# A nanobody against cyclin-dependent kinases regulatory subunit 1 from Oryza

An alanine, exposed on a short helix, offers a binder little more than a methyl group and a backbone carbonyl. It lies amid the site studied here on cyclin-dependent kinases regulatory subunit 1 from Oryza (rice). Every structure and outcome below is computed, so all statements about binding are predictions.

Target sequence: MGQIQYSEKYFDDTYEYRHVVLPPEVAKLLPKNRLLSENEWRAIGVQQSRGWVHYAIHRPEPHIMLFRRPLNFQQQQEAAAAAAAQMLPK

Starting nanobody: EVQLVESGGGQVETGGSLRLSCQASGSWSSILVIAWFRQRPGKEREFVATILVSGDYTTYGSSVKGRFTISRDNAKSTVYLQMNSLKPEDTAVYYCYALLPSSESWGQGTQVTVSS

Residues are numbered sequentially along each chain, without an antibody numbering scheme. The alanine is the target's A43, on a helix that also carries N39, E40, R42 and I44. Another helix presents E25, V26 and L29, and loops supply I4, P31, R34, G45, Q47 and R50. All mutations are in the nanobody. Each variant is made from and compared with the reference, the best design so far.

## CDR2 and CDR3 along the target's helices

T50H, in CDR2, ranks far worse than the starting design. The nanobody's T50 rests against the target's A43 and hydrogen-bonds to its backbone, whereas the histidine variant yields no reliable complex. An imidazole ring is probably too bulky to reproduce the close approach of the threonine hydroxyl.

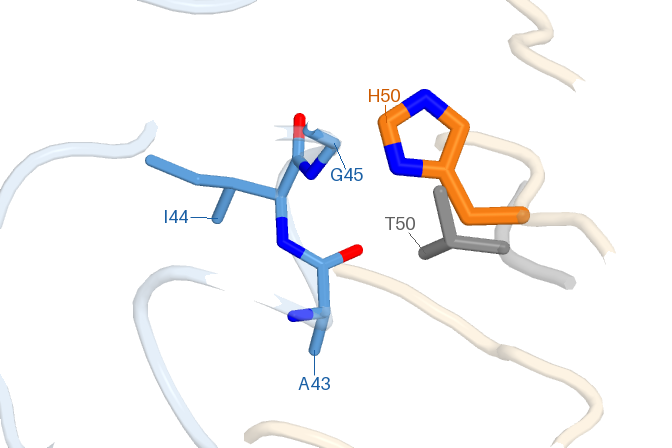
T50H beside the target's A43, I44 and G45, with the old side chain in gray, the new one in orange and target residues in blue. Throughout, dashed lines are the polar contacts of just the one model drawn; the description keeps to bonds found in a majority of the models.

The CDR3 mutation L99V is far inferior by the score. Leucine lies against the target's E40, presumably along the nonpolar stem of the glutamate, and with valine the nanobody is no longer placed with confidence. Valine is also hydrophobic, but it is shorter and branches nearer the backbone, suggesting that reach and shape matter here.

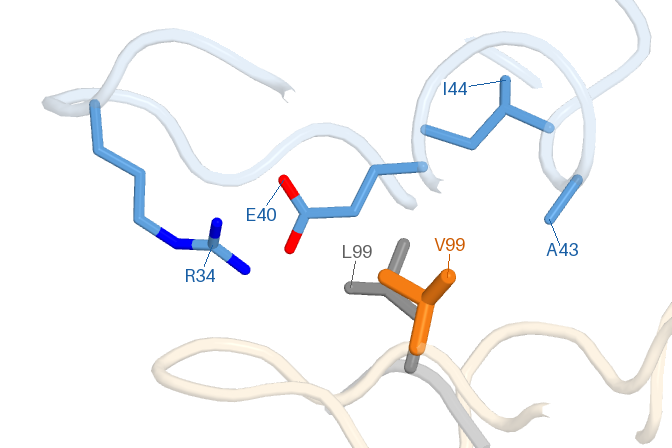
L99V with the target's R34, E40, A43 and I44.

L52F, in CDR2, ranks better and becomes the reference. Leucine touches the target's L29, while phenylalanine covers both V26 and L29, a hydrophobic patch that plausibly suits a broad ring. Elsewhere, the nanobody's Y57 gains contact with the target's M1, and the backbone of its P101 forms a hydrogen bond to the target's R34.

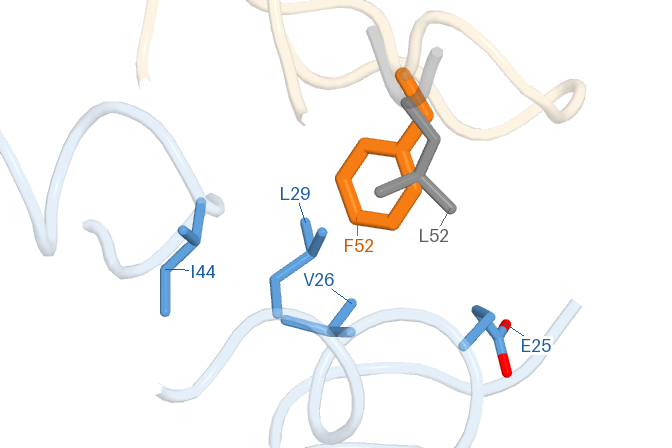
L52F with the target's E25, V26, L29 and I44.

With Y97F in CDR3, the ranking is about the same, and the reference keeps its tyrosine. Both rings sit against the target's N39 and A43. Phenylalanine also reaches E40, and the nanobody's L99 picks up the target's P31, without a net benefit. The hydroxyl appears dispensable at this position.

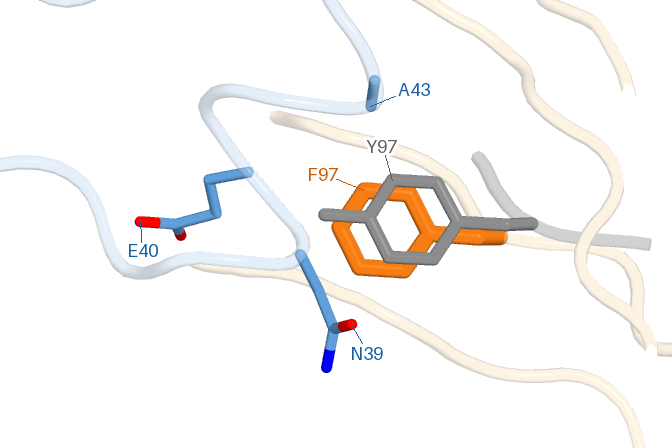
Y97F with the target's N39, E40 and A43.

T59L, in CDR2, ranks far worse. In the reference, threonine only grazes the target's G45 and Q47, and leucine settles against G45. These contacts do not explain so large a drop, but they show that a closer touch need not improve a design.

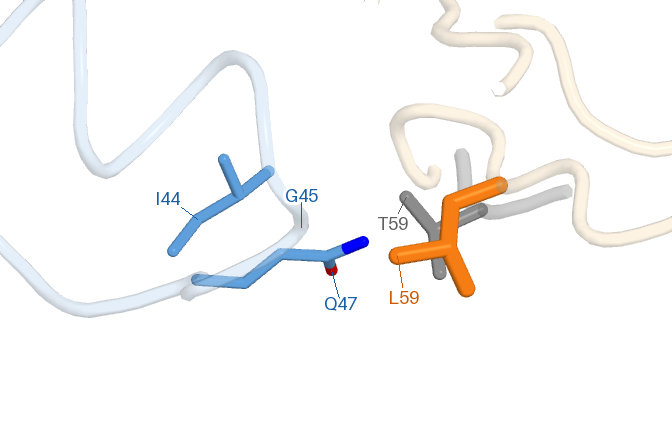
T59L with the target's I44, G45 and Q47.

Back in CDR3, L99H is far inferior to the reference by the score. The leucine's contact with the target's E40 gives way to an uncertain placement of the whole nanobody. Although histidine could in principle hydrogen-bond to a glutamate, its flat, polar ring seems a poor substitute for the aliphatic side chain.

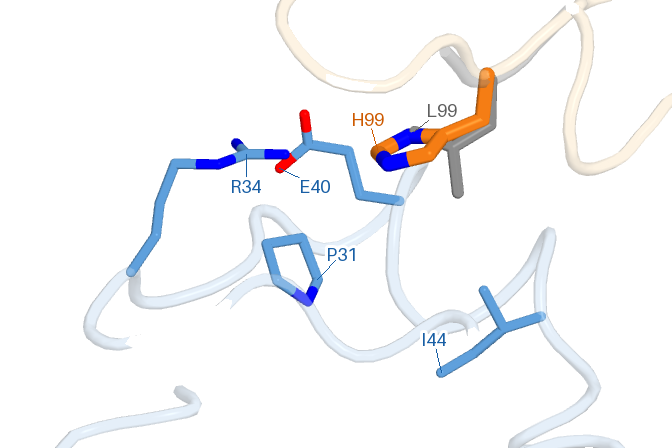
L99H, laid onto the earlier design's pose, with the target's P31, R34, E40 and I44.

## CDR1 and CDR2 on the helices and adjoining loops

A35V, in CDR1, ranks far worse. The nanobody's A35 meets the target's A43 directly, alanine against alanine, and no dependable binding mode emerges with valine. The likely cause is crowding, since two extra methyl groups could hold the surfaces apart.

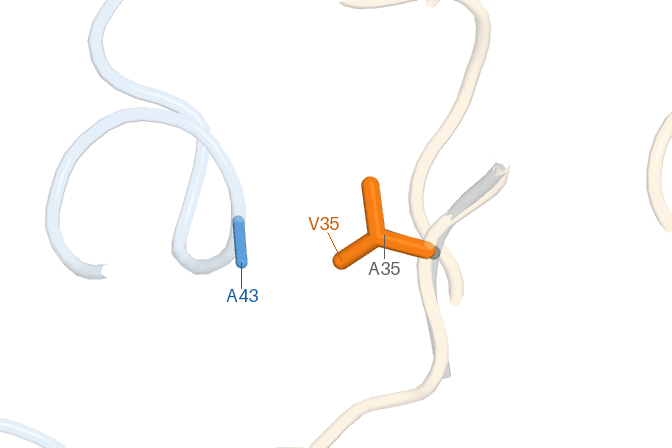
A35V, laid onto the earlier design's pose, with the target's A43.

A variant combining L32K in CDR1 with F52I and D56N in CDR2 also ranks far worse. In the reference, L32 brushes the target's L29, F52 covers V26 and L29, and D56 has no consistent partner. The variant has no trustworthy docked structure. Losing the ring or bringing a charge near the hydrophobic patch could each hurt, but the effects cannot be separated.

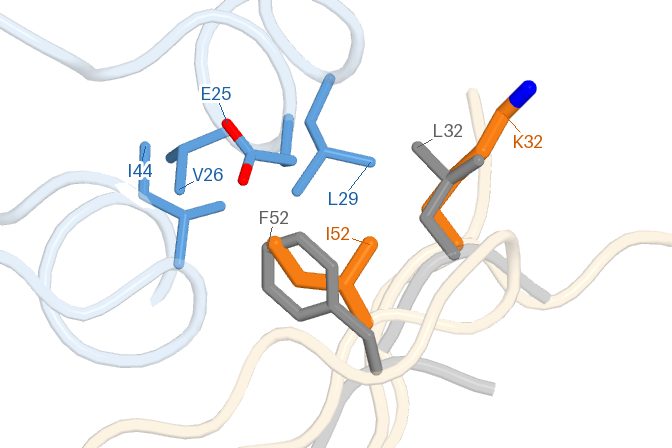
F52I and L32K with the target's E25, V26, L29 and I44.

T59Y is superior by the score and is carried forward alongside F52. Where threonine only skims the target's G45 and Q47, tyrosine lies against G45 and extends to I4 near the N-terminus. The nanobody's Y57 also gains the target's L29. A flat ring can lie close over a glycine, and its length may supply a bridge to I4 that leucine does not make.

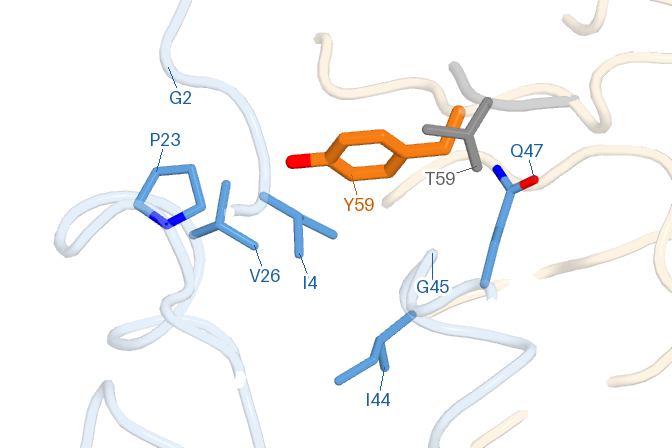
T59Y with the target's G2, I4, P23, V26, I44, G45 and Q47.

## CDR3 and the residues facing A43

S103N, in CDR3, leaves the ranking essentially unchanged and is not kept. Serine and asparagine both make only glancing contact with the target's E40. Exchanging small polar residues at this rim position seems to alter little.

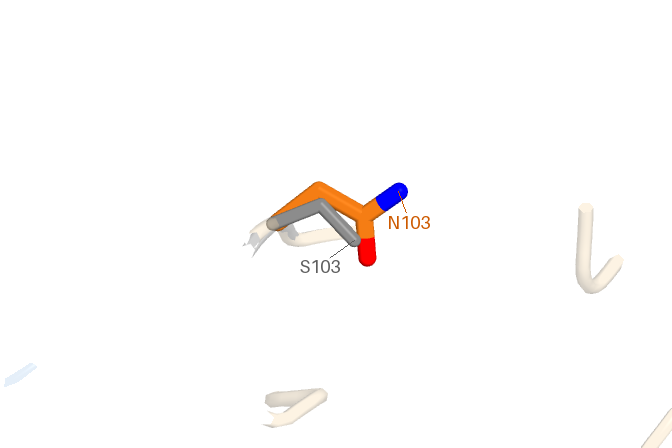
S103N, with no target residue close enough to be drawn.

Together, L32M and V33Y in CDR1 and F52M in CDR2 are far inferior by the score. In the current reference, L32 touches the target's L30 and P31, V33 touches A43, and F52 spans V26, L29, L30 and I44. The variant cannot be positioned reliably. Tyrosine may crowd A43, and flexible methionine may cover the patch less well than a ring, though no single mutation can be blamed.

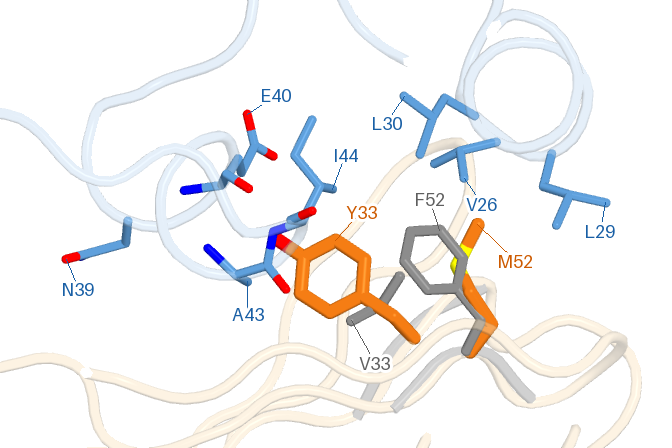
V33Y and F52M, laid onto the earlier design's pose, with the target's V26, L29, L30, N39, E40, A43 and I44.

L100E, in CDR3, ranks level with the reference, which stays as it is. L100 hydrogen-bonds to the target's R34 through its backbone, while the glutamate variant makes only marginal contact there. Opposite charges might be expected to pair, but no salt bridge appears, perhaps because this side chain points toward solvent.

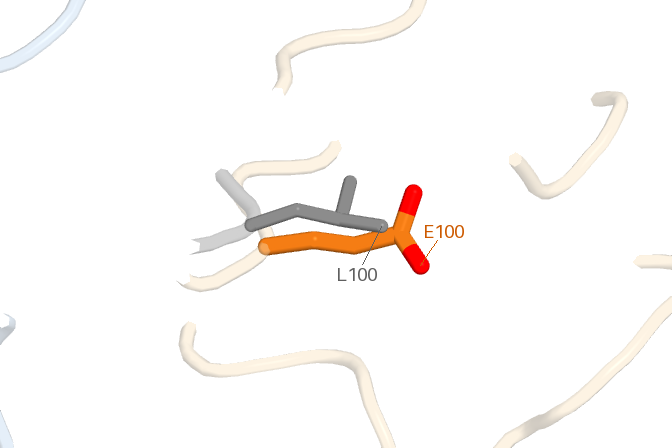
L100E, with no target residue near enough to be shown.

V33S, in CDR1, ranks far worse. Valine offers a nonpolar surface to the target's A43, and with serine the predicted complex becomes unreliable. One plausible reason is polarity: a hydroxyl enclosed beside a methyl group gives up water without gaining a hydrogen-bond partner.

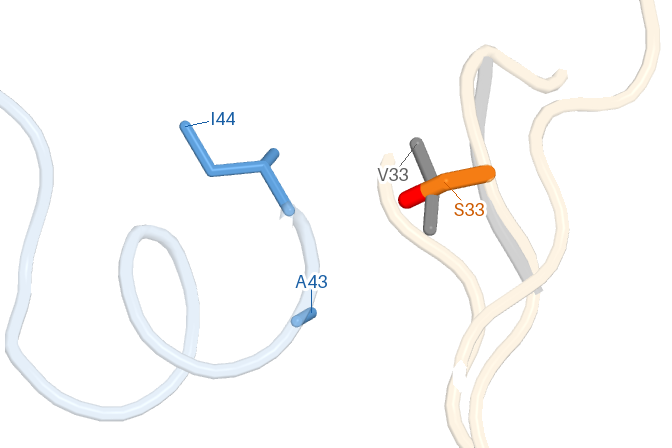
V33S, laid onto the earlier design's pose, with the target's A43 and I44.

## The aromatic residues at 59 and 97

Y59F is inferior by the score. Phenylalanine retains the tyrosine's contacts with the target's I4 and G45, but the nanobody's framework loosens: F37 loses the target's R42 and A43, and F47 loses Q47. As only the hydroxyl is removed, that group may help set the angle at which the nanobody sits.

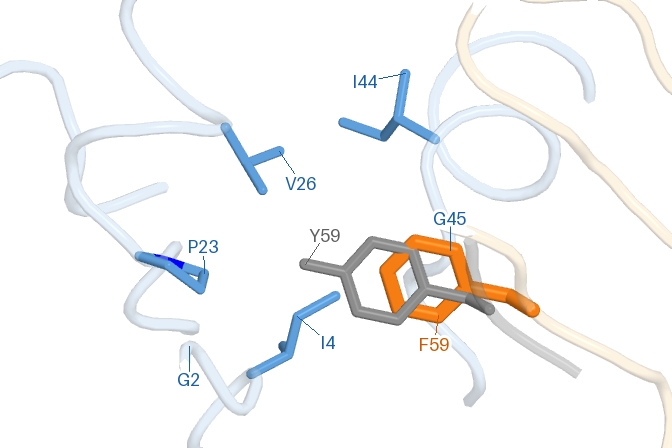
Y59F with the target's G2, I4, P23, V26, I44 and G45.

Y97D ranks far worse. The tyrosine ring lies across the target's N39, E40 and A43, whereas aspartate leaves no credible pose. It removes the broad surface that phenylalanine preserves and puts a negative charge near E40, and both changes probably contribute.

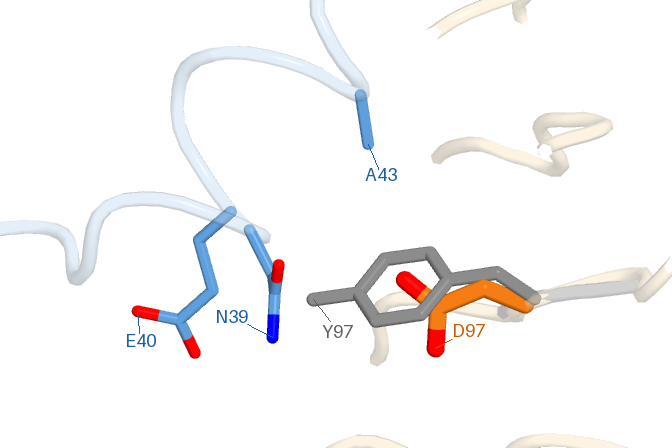
Y97D, laid onto the earlier design's pose, with the target's N39, E40 and A43.

## CDR3 between P31, R34 and E40

By the score, L99S is far inferior. Leucine leans on the target's E40, and with serine the model finds no convincing arrangement of the two proteins. A short polar side chain would leave most of the leucine's space unfilled.

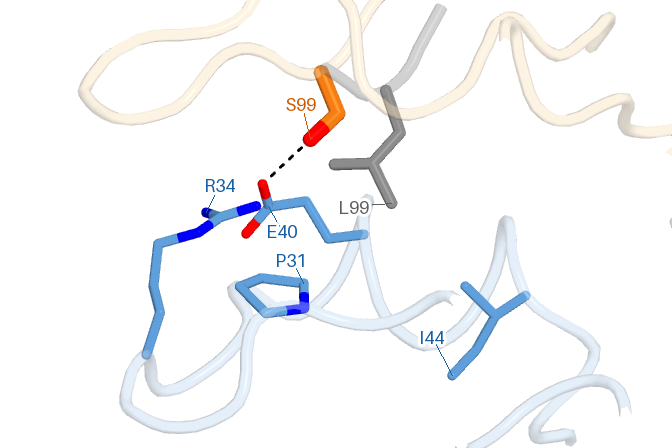
L99S with the target's P31, R34, E40 and I44.

L99N likewise ranks far worse, again replacing the contact with the target's E40 with an uncertain complex. Asparagine branches at the same point as leucine but ends in a polar amide. Taken with valine, histidine and serine, this suggests that the position needs both the length and the hydrophobicity of leucine.

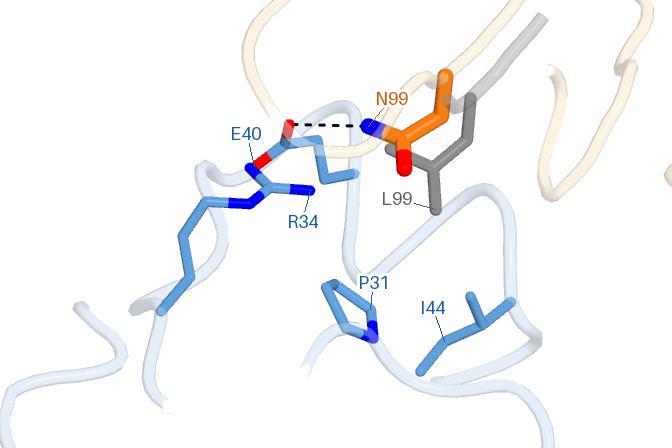
L99N with the target's P31, R34, E40 and I44.

L100I makes no appreciable difference to the ranking and is not adopted. The backbone hydrogen bond to the target's R34 fades to a light touch, and the nanobody's Y97 loses contact with E40. Since leucine, glutamate and isoleucine fare alike, the side chain at 100 appears to contribute little.

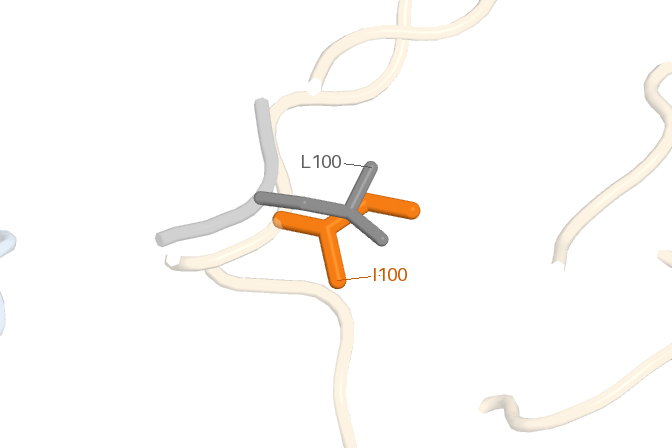
L100I, with no target residue within drawing distance.

The combination of V33A in CDR1 with P101Q and E104D in CDR3 ranks better and becomes the reference. Alanine makes lighter contact with the target's A43 than valine does, but stays nonpolar, unlike serine. Q101 keeps the proline's backbone hydrogen bond to the target's R34, and adds contact with P31 and a hydrogen bond to the backbone of K32. D104, like the glutamate it replaces, remains near the like-charged E40 of the target. The glutamine's new contacts are an attractive explanation, but no variant isolates them.

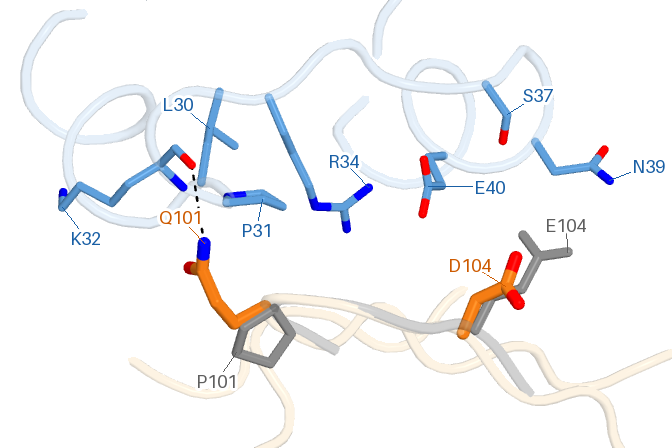
P101Q and E104D with the target's L30, P31, K32, R34, S37, N39 and E40.

## The resulting interface

The best design overall carries V33A, L52F, T59Y, P101Q and E104D. It ranks far better than the starting nanobody, and its interface is predicted with confidence.

Final nanobody: EVQLVESGGGQVETGGSLRLSCQASGSWSSILAIAWFRQRPGKEREFVATIFVSGDYTYYGSSVKGRFTISRDNAKSTVYLQMNSLKPEDTAVYYCYALLQSSDSWGQGTQVTVSS

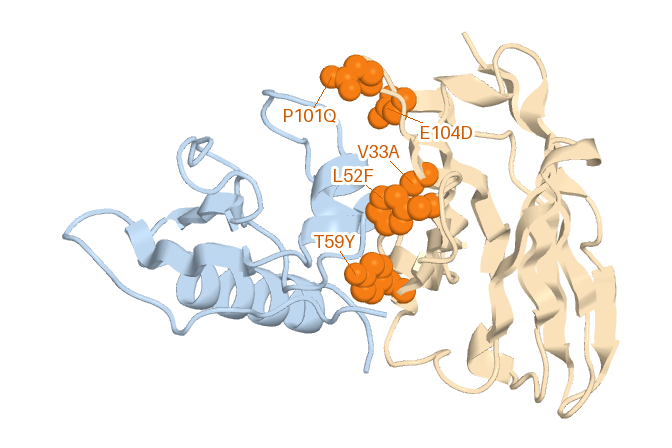
The whole final complex, with the target in pale blue, the nanobody in pale orange and the side chains that differ from the start as orange spheres.

In this model, Y59 also touches the target's V26 and hydrogen-bonds to the backbone of G2, which may help explain the preference for tyrosine over phenylalanine. The unmutated framework contributes too. Its F37, F47 and W106 cover the target's N39, R42 and Q47 between them, its E44 forms a salt bridge with R50, and the backbones of its R45 and Y60 hydrogen-bond to R50 and Q47, respectively.

## What this target wants from a binder

Around the target's A43, the predictions favor compact side chains: alanine at nanobody position 35, a small nonpolar residue at 33, and threonine at 50 to bond with the target's backbone. Farther out they favor rings, with phenylalanine at 52 on the patch formed by V26, L29, L30 and I44, tyrosine at 59 between G45 and the N-terminus, and tyrosine or phenylalanine at 97 over N39, E40 and A43.

In CDR3, they favor leucine at 99 against the target's P31 and E40. Glutamine at 101 suits the loop from P31 to R34, although it is tested only in combination, and positions 100 and 103 tolerate the substitutions tried. The changes to avoid, on these predictions, are extra bulk at 35 or 50, serine at 33, leucine at 59, an acid at 97, and a shorter or more polar residue at 99.